# Side-chain changes in a minibinder against a Thermus nucleotidyltransferase domain-containing protein

The target was a nucleotidyltransferase domain-containing protein from Thermus.

Target sequence: MRSAIRKDDTLREVERLKEAIRLLVEELDPLGIYLFGSGAQGLLTPESDLDLAILGSKPYPPEHLFALRAPLSLLVGREVDLIDLRQAPLPLQAQVAAFGEPLYRKSLEADRFLDLALKAYARLNEERAEILGDIQKRGKVYG

Starting binder sequence: SRERAMREMREVRRRLKEEFGERLRGIVVFMPEREELPWQFLALLQSERGEYEFYAFVIPAGPPEEIYERLREAIRRALESM

In silico complex, binder last:
């Protein structure tokens, strides 16, 4: 690994991400693109992977997203993970809705999807709290 | 320390989003490899007509308040140029 100052490489990071977003829009025609994971809340360290959630109007074929990871990784100089937000587990959808940073927004449909995910996750947490409370009332102990 | 710098930049980001509201739709902060190198920001800005464009900003290293003020000015100018 080279330790010399890379001003040109550092300055190009923002342009590389812009190009990656444009490629994703062209290839996937998404409703929204969101940064999540280690980049959640919009901050990337030099060591951060680029974790992107892609929201389409319909589910994406998994092989389509998988095929884009390598070209995007080469483009941005980071390991890239792509998820189909529409098909992601509810906790992950809620994480993206709460803490993800928007990189692209086509329409209000994306906002509505995220709002619904937050509401669904809140309902799930209420159900889990009721179950745990019932266990404690009955005297069961984990360990 | 890195953790302090991250907390400071999260706060800078939060202040900017509160100030510019819907016109600053998103902002990604790229932490430099070393403290003396500039910070980079990629912002998703909205024009008065509702169109979104990406703007890149490079801000010299320094105290978080100076970074905030310089970035705030840069965003304001970008919004005016749209």
């Amino acid at each position: 690994m080279r330790s010399a100052i890379r001003k040109d490489d550092t300055l190009r990071e923002v342009e590389r991400l812009k190009e990656a977003i444009r490629l994703l829009v062209e290839e996937l025609d998404p409703l929204g693109i969101y940064l999540f994971g280690s980049g959640a809340q919009g901050l990337l360290t030099p060591e951060s992977d680029l974790d992107l959630a892609i929201l389409g109007s319909k589910p994406y074929p998994p092989e389509h997203l998988f095929a884009l990871r390598a070209p995007l990784s080469l483009l941005v100089g980071r390991e890239v993970d792509l998820i189909d937000l529409r098909q992601a587990p509810l906790p992950l959808q809620a994480q993206v809705a709460a803490f993800g940073e928007p990189l692209y927004r086509k329409s209000l449909e994306a906002d509505r999807f995220l709002d619904l995910a937050l509401k669904a996750y809140a309902r799930l947490n209420e159900e889990r709290a009721e179950i745990l409370g019932d266990i404690q009332k009955r005297g069961k102990v984990y360990g | 320390s890195r953790e302090r710098a991250m907390r400071e930049m999260r706060e800078v980001r939060r202040r900017l989003k509160e100030e510019f509201g819907e016109r600053l739709r998103g902002i990604v902060v790229f932490m430099p490899e070393r403290e003396e190198l500039p910070w980079q920001f990629l912002a998703l800005l909205q024009s008065e007509r509702g169109e979104y464009e990406f703007y890149a900003f490079v801000i010299p290293a320094g105290p978080p308040e100076e970074i905030y003020e310089r970035l705030r000015e840069a965003i304001r100018r970008a919004l005016e140029s749209m």

All structures and effects on binding described here were computed by a predictive model, and none was measured in a laboratory.

## Round 1: V28->S

Binder V28, in the first strand, rested against target L35 and L44. Changing it to serine was predicted to weaken binding greatly, and the starting design remained the parent. The binder adopted a different pose, with S28 against target F99. A small polar side chain probably could not hold the strand on the two leucines.

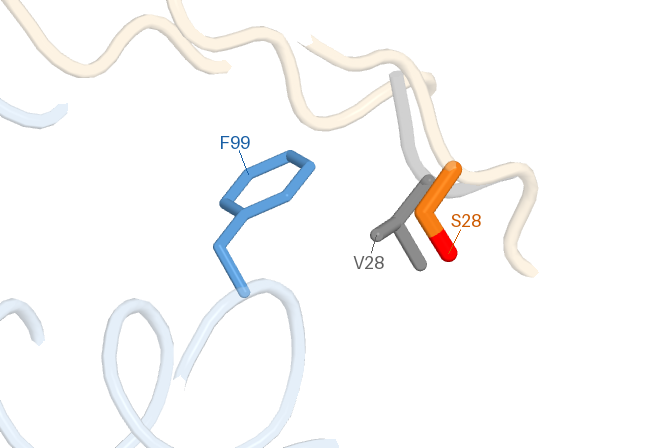
V28->S near target F99, with the old binder laid onto the new pose, the old side chain gray, the new one orange and target residues blue. The close-ups each come from a single predicted structure, whose polar contacts are dashed; a bond that most other predictions lack is treated as absent in the text.

## Round 2: V29->A

Alanine replaced binder V29, which touched target L43 and formed backbone hydrogen bonds with target G42 and L44. The change was predicted to strengthen binding, and the variant became the parent. A29 kept the hydrogen bonds but gave up L43, which binder W39 now contacted. Removing the branched valine may have let the tryptophan settle against the target.

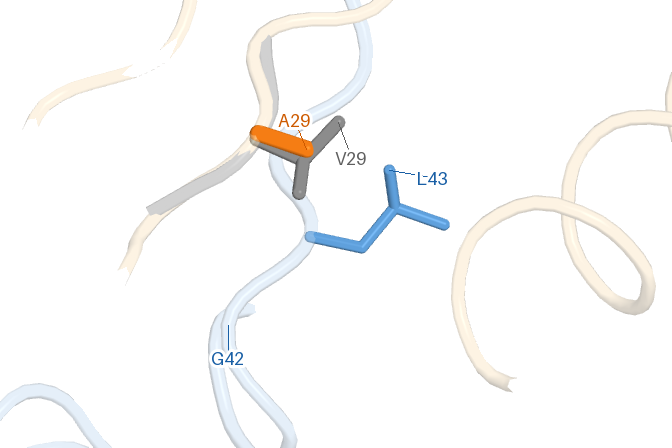
V29->A beside target G42 and L43.

## Round 3: R2->K

In the first helix, binder R2 formed a salt bridge with target E47. Lysine here left predicted binding about the same and was not retained. K2 preserved the bridge and also touched target T45, suggesting that either positive side chain could serve.

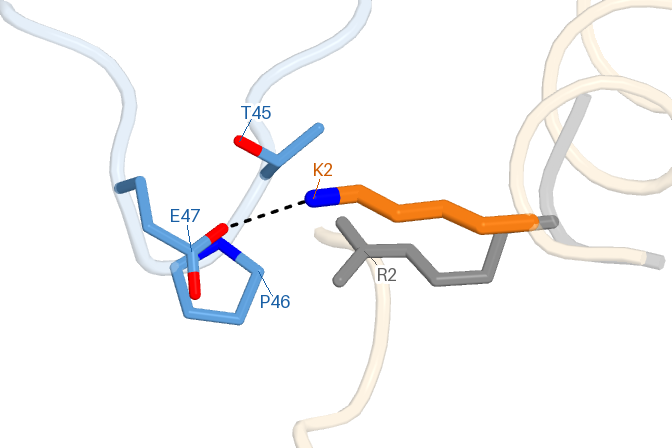
R2->K with target T45, P46 and E47.

## Round 4: P38->I

Binder P38, a loop residue with no steady target contact, was changed to isoleucine. Predicted binding weakened, so proline stayed. I38 made no steady contact either, leaving the result unexplained by the interface. One possibility is that the rigid proline helped shape the loop leading into the second strand.

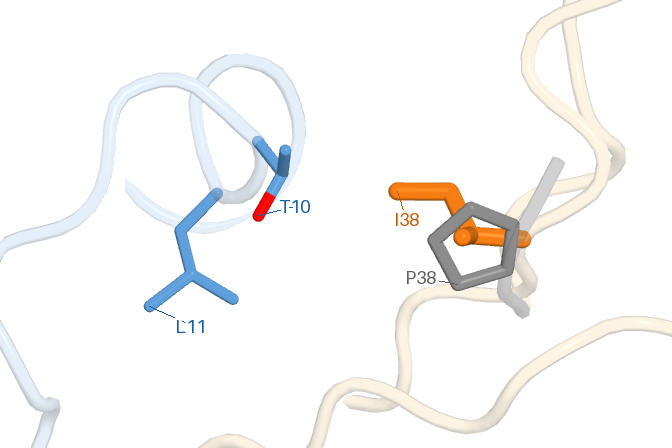
P38->I with target T10 and L11.

## Round 5: V28->M

Methionine took the place of binder V28, the neighbor of target L35 and L44. The model predicted much weaker binding, and the change was dropped. M28 touched both leucines as well as target G42, E101 and L103, while the binder's own L44 lost contact with L103. The longer chain may have crowded the site, reaching more residues but fitting them less well.

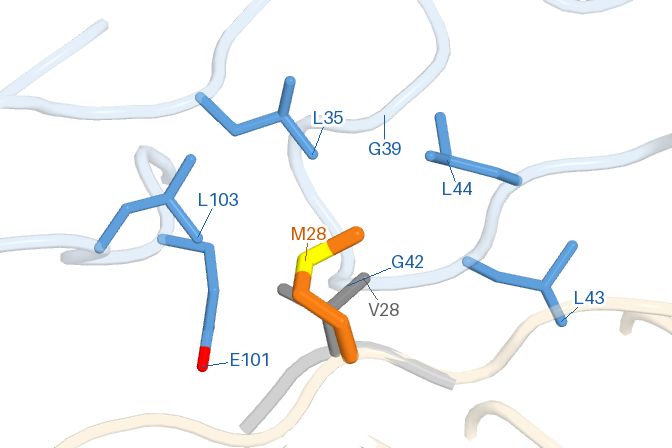
V28->M among target L35, G42, L44, E101 and L103.

## Round 6: A29->Y and F30->N

Tyrosine replaced binder A29, whose backbone bonded to target G42 and L44, and asparagine replaced binder F30, which lay against target E13, V14, L17 and L44. Together they were predicted to weaken binding severely, and neither was kept. The binder could not be placed reliably, so its new contacts were unknown. Added bulk at 29, lost hydrophobic surface at 30, or both could have been responsible.

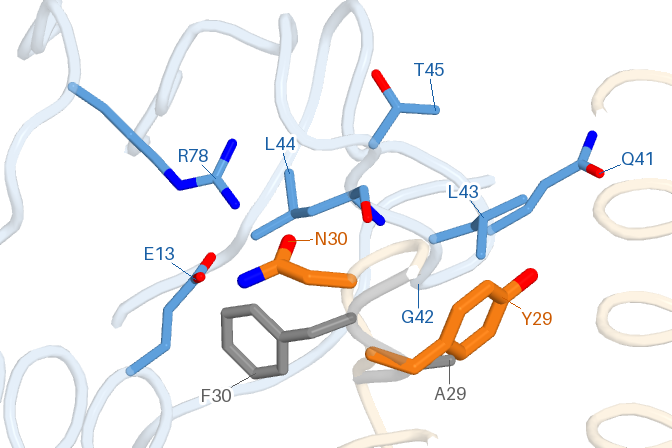
A29->Y and F30->N, laid onto the parent's pose, near target E13, G42, L43 and L44.

## Round 7: R13->A and M31->Y

Binder R13 became alanine and binder M31 became tyrosine. From the first helix, R13 had formed a salt bridge with target E101 and had touched target Q41 and G42, hydrogen bonding to their backbone. The loop residue M31 had touched target T45 and P46 and shared a backbone hydrogen bond with target L44.

The pair was predicted to weaken binding and was set aside. A13 had no steady contact, and Y31 kept the backbone bond and T45 but lost P46. Binder R2 gained a contact with T45. Losing the polar links of R13 was a plausible cause, although neither change was tested alone.

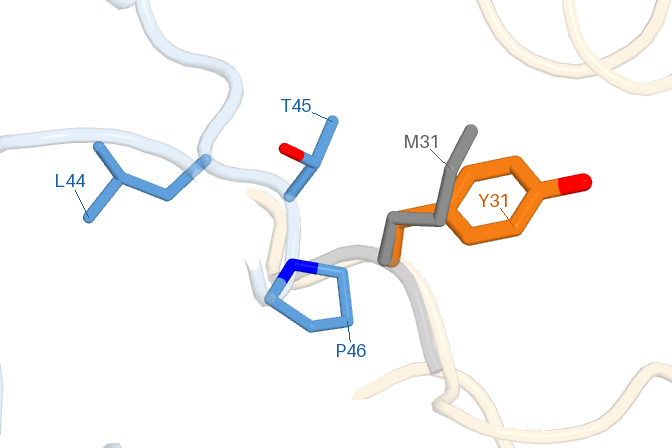
M31->Y beside target L44, T45 and P46.

## Round 8: F30->W and L42->R

This round put tryptophan in place of binder F30, which contacted target E13, V14, L17 and L44, and arginine in place of binder L42, which reached target V14, L17 and K18 from the second strand. Predicted binding fell sharply, and the parent stood. No dependable pose emerged. The larger ring may not have fitted, or the arginine may have been poorly suited to a site that was partly nonpolar and close to the positive K18.

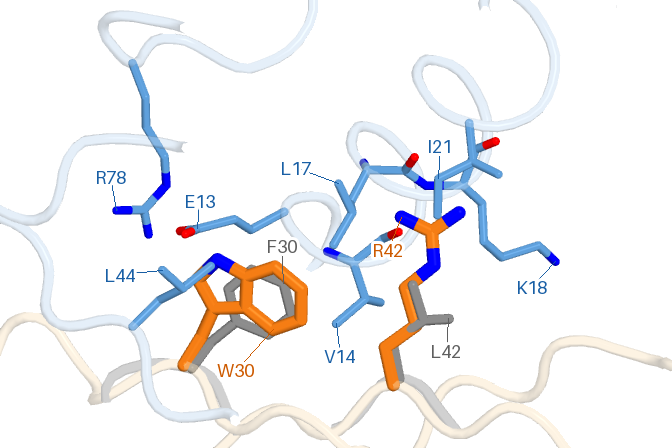
F30->W and L42->R, laid onto the parent's pose, near target E13, V14, L17, K18 and L44.

## Round 9: F30->Q

Binder F30, against target E13, V14, L17 and L44, was next changed on its own to glutamine. A large weakening of binding was predicted, and the variant was discarded. The binder shifted to another pose, in which Q30 hydrogen bonded to the backbone of target L118. The original arrangement appeared to need a nonpolar side chain here.

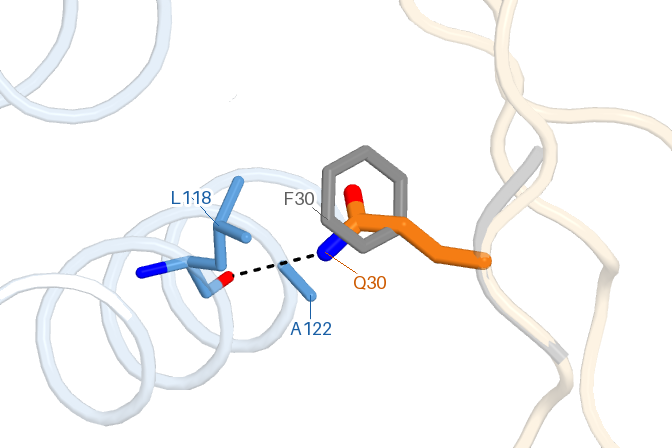
F30->Q near target L118 and A122, with the old binder laid onto the new pose.

## Round 10: I27->M

Binder I27, in the first strand, hydrogen bonded through its backbone to target E101. Methionine made little difference to predicted binding and was not adopted. The bond persisted, and binder Q40 gained one to the backbone of target E13. A contact made through the main chain was probably insensitive to this exchange of side chains.

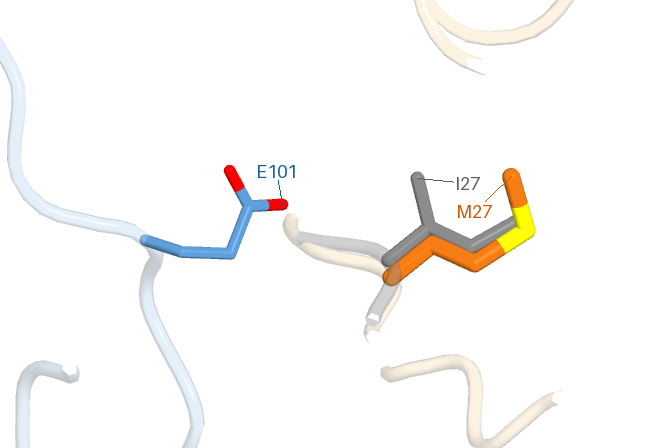
I27->M beside target E101.

## Round 11: F30->L and E33->R

Leucine replaced binder F30, which still touched target E13, V14, L17 and L44, while arginine replaced binder E33, a loop residue against target P46. The combination was predicted to strengthen binding, and both changes entered the parent.

L30 touched only E13 and V14, and R33 stayed on P46. Binder R10 gained a hydrogen bond to target Q41, and binder V28 and Q40 reached target L103 and R12, respectively. Binder R13 no longer packed against target Q41, W39 left target L43, and Q40 lost its bond to the backbone of target T10. Leucine may have preserved nonpolar character while letting the binder reseat, or the charge reversal may have suited nearby acidic target residues. Their contributions could not be separated.

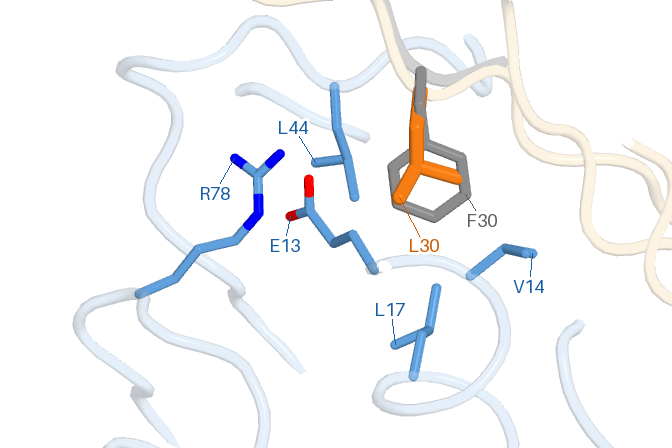
F30->L with target E13, V14, L17 and L44.

## Round 12: F54->P

In the third strand, binder F54 lay against target K18, I21 and Y104. Changing it to proline strengthened predicted binding and gave the next parent. P54 touched only K18. Binder R25, V28 and W39 gained contacts with target P102, E101 and L43, respectively, while binder R10 lost its bond to target Q41 and L30 left target V14.

The contacts did not readily explain the gain, and proline usually suits strands poorly. Removing the bulky ring may have allowed a better fit elsewhere.

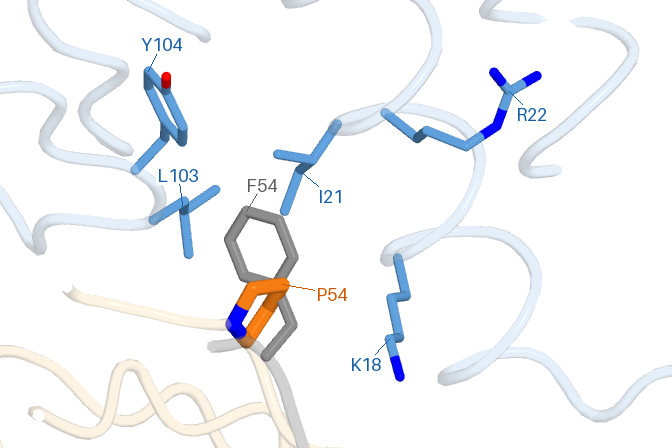
F54->P near target K18, I21 and Y104.

## Round 13: L44->K

The binder's L44, in the second strand, rested on target P102, L103 and Y104. Lysine at this position was predicted to weaken binding, so leucine remained. K44 only grazed target L103, Y104 and R105, although binder L30 gained contacts with target V14 and L44. The likely costs were lost nonpolar packing and a positive charge placed near R105.

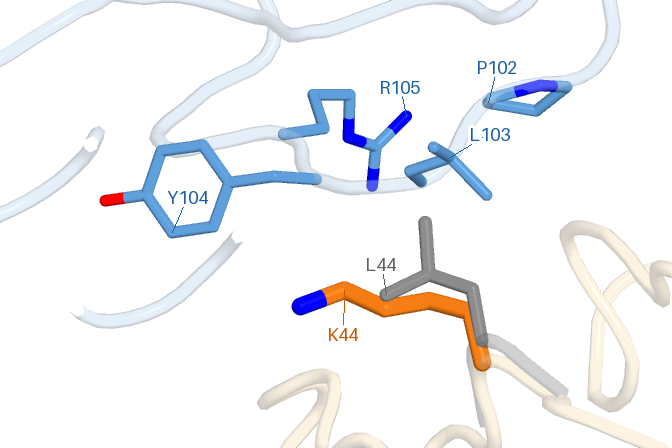
Binder L44->K beside target P102, L103, Y104 and R105.

## Round 14: A56->I

Binder A56, which touched target V14 from the third strand, became isoleucine. Predicted binding was essentially unchanged, and alanine was kept. I56 extended to target E15 and K18 as well, and binder L30 reached target V14 and L44, but binder L42 lost V14. Packing seemed to have been redistributed without net benefit.

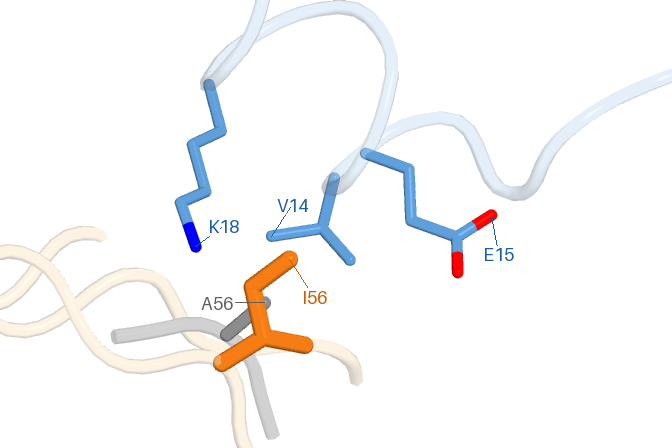
A56->I with target V14, E15 and K18.

## Round 15: R33->H

Histidine replaced binder R33, in the loop against target P46. The model predicted similar binding, and the parent was unchanged. H33 made the same contact. Because histidine is mostly neutral, a full positive charge appeared unnecessary here.

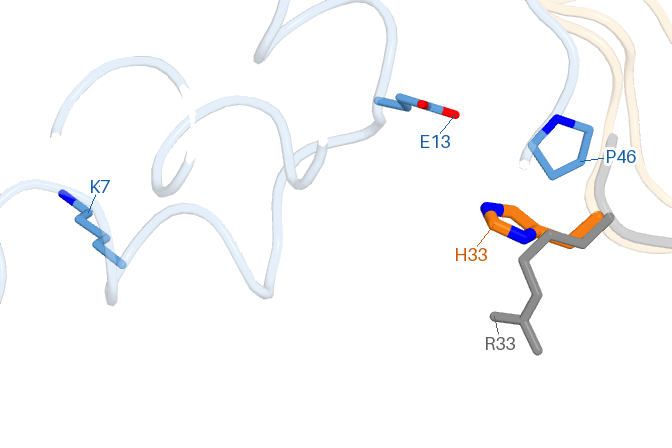
R33->H with target K7, E13 and P46.

## Round 16: R25->A and I27->V

In the first strand, binder R25 became alanine and I27 became valine. R25 had touched target P102 and formed a salt bridge with target D111 while lying close to the positive target R105. The backbone of I27 had bonded to target E101.

Predicted binding held about level, and neither change was carried forward. A25 only brushed P102 and R105, V27 kept the backbone bond, and binder L30 gained target V14 and L44. Relief of the repulsion from R105 may have offset the lost salt bridge.

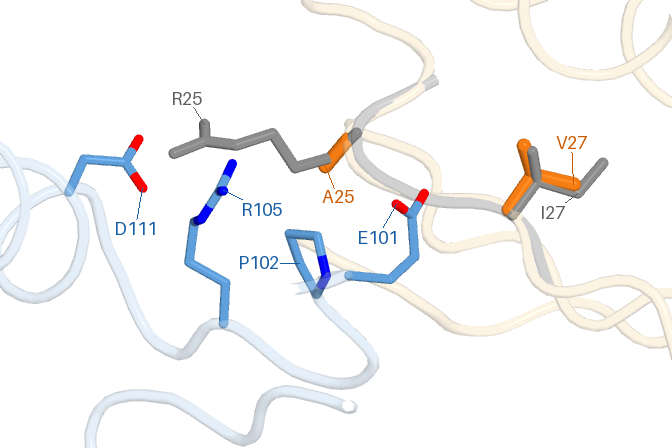
R25->A and I27->V with target E101, P102, R105 and D111.

## Round 17: A29->L

Binder A29, paired through its backbone with target G42 and L44, was changed to leucine. No appreciable effect on binding was predicted, so alanine stayed. L29 kept the pairing and touched target L43. Binder L30 gained target V14 and L44, while binder R13 lost its hydrogen bond to G42. Since leucine was tolerated, valine's earlier disadvantage may have come from branching next to the backbone rather than size, though the parents differed.

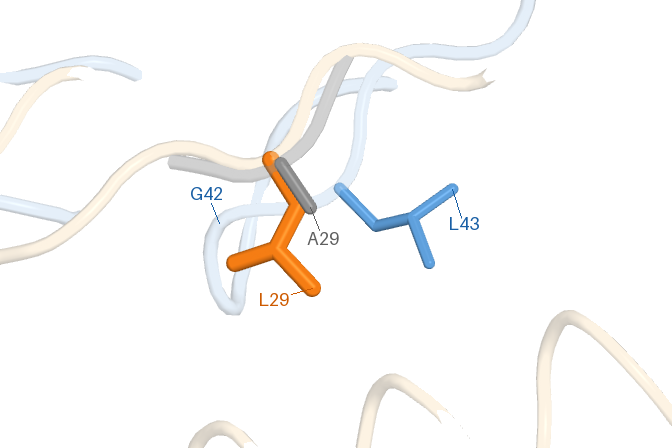
A29->L beside target G42 and L43.

## Round 18: R25->K

Lysine replaced binder R25, which touched target P102, bridged to target D111 and lay near target R105. Binding was predicted to stay much the same, and arginine was retained. K25 reproduced these interactions, presumably with a similar balance of attraction and repulsion.

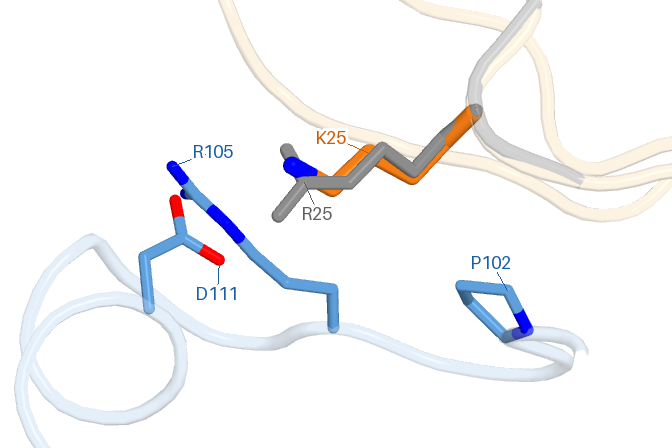
R25->K with target P102, R105 and D111.

## Round 19: V58->T

Binder V58, in the third strand, contacted target R12. Threonine was about neutral for predicted binding and was not taken up. T58 kept the contact, and binder L30 gained target V14. Threonine resembles valine in shape, and its hydroxyl was probably acceptable beside a charged loop residue.

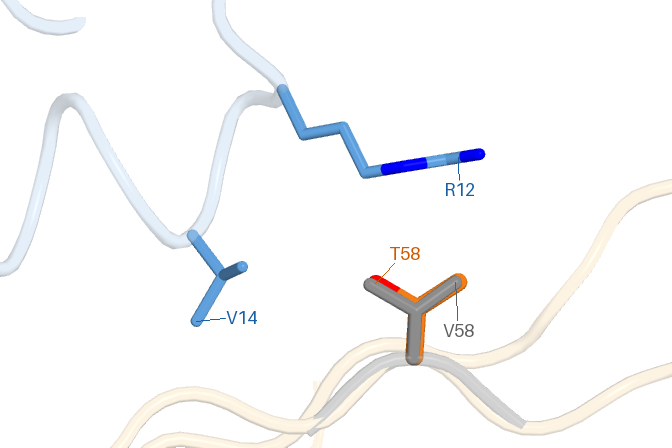
V58->T near target R12 and V14.

## The design with V29->A, F30->L, E33->R and F54->P

The best design overall was the parent established in round 12. Together, its four changes were predicted to strengthen binding greatly over the start, and its interface was modelled with confidence.

Final binder sequence: SRERAMREMREVRRRLKEEFGERLRGIVALMPRREELPWQFLALLQSERGEYEPYAFVIPAGPPEEIYERLREAIRRALESM

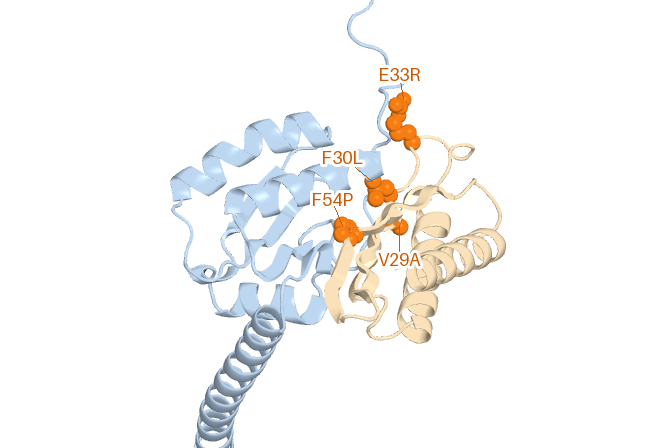
The final complex, with the target pale blue, the binder pale orange and the side chains that differ from the start shown as orange spheres.

## What the predictions favored against this target

The predictions favored a binder whose backbone, at positions 27, 29 and 31, hydrogen bonded to target E101, G42 and L44, with moderately sized nonpolar side chains in between. Valine suited binder position 28, against target L35, L44 and L103. Leucine or phenylalanine served at 30, and alanine or leucine at 29. In the second strand, the favored design had leucine at 42 against target V14, L17 and K18, and leucine at 44 against target P102, L103 and Y104. Proline was preferred to isoleucine at binder position 38 and to phenylalanine at 54.

Around this core, positive binder residues met acidic target ones: arginine or lysine at 2 paired with E47, and R13 and K17 with E101. Binder positions 25, 27, 33, 56 and 58 tolerated alternatives with little predicted effect.

The clearest things to avoid were serine or the longer methionine at 28, polar glutamine at 30 and lysine at 44. Tyrosine at 29 or 31, asparagine or tryptophan at 30, arginine at 42 and alanine at 13 were disfavored only as members of pairs, so their individual costs remained uncertain. Reaching more target residues did not by itself strengthen predicted binding, which seemed to depend more on side chains of suitable size and polarity around the paired strand.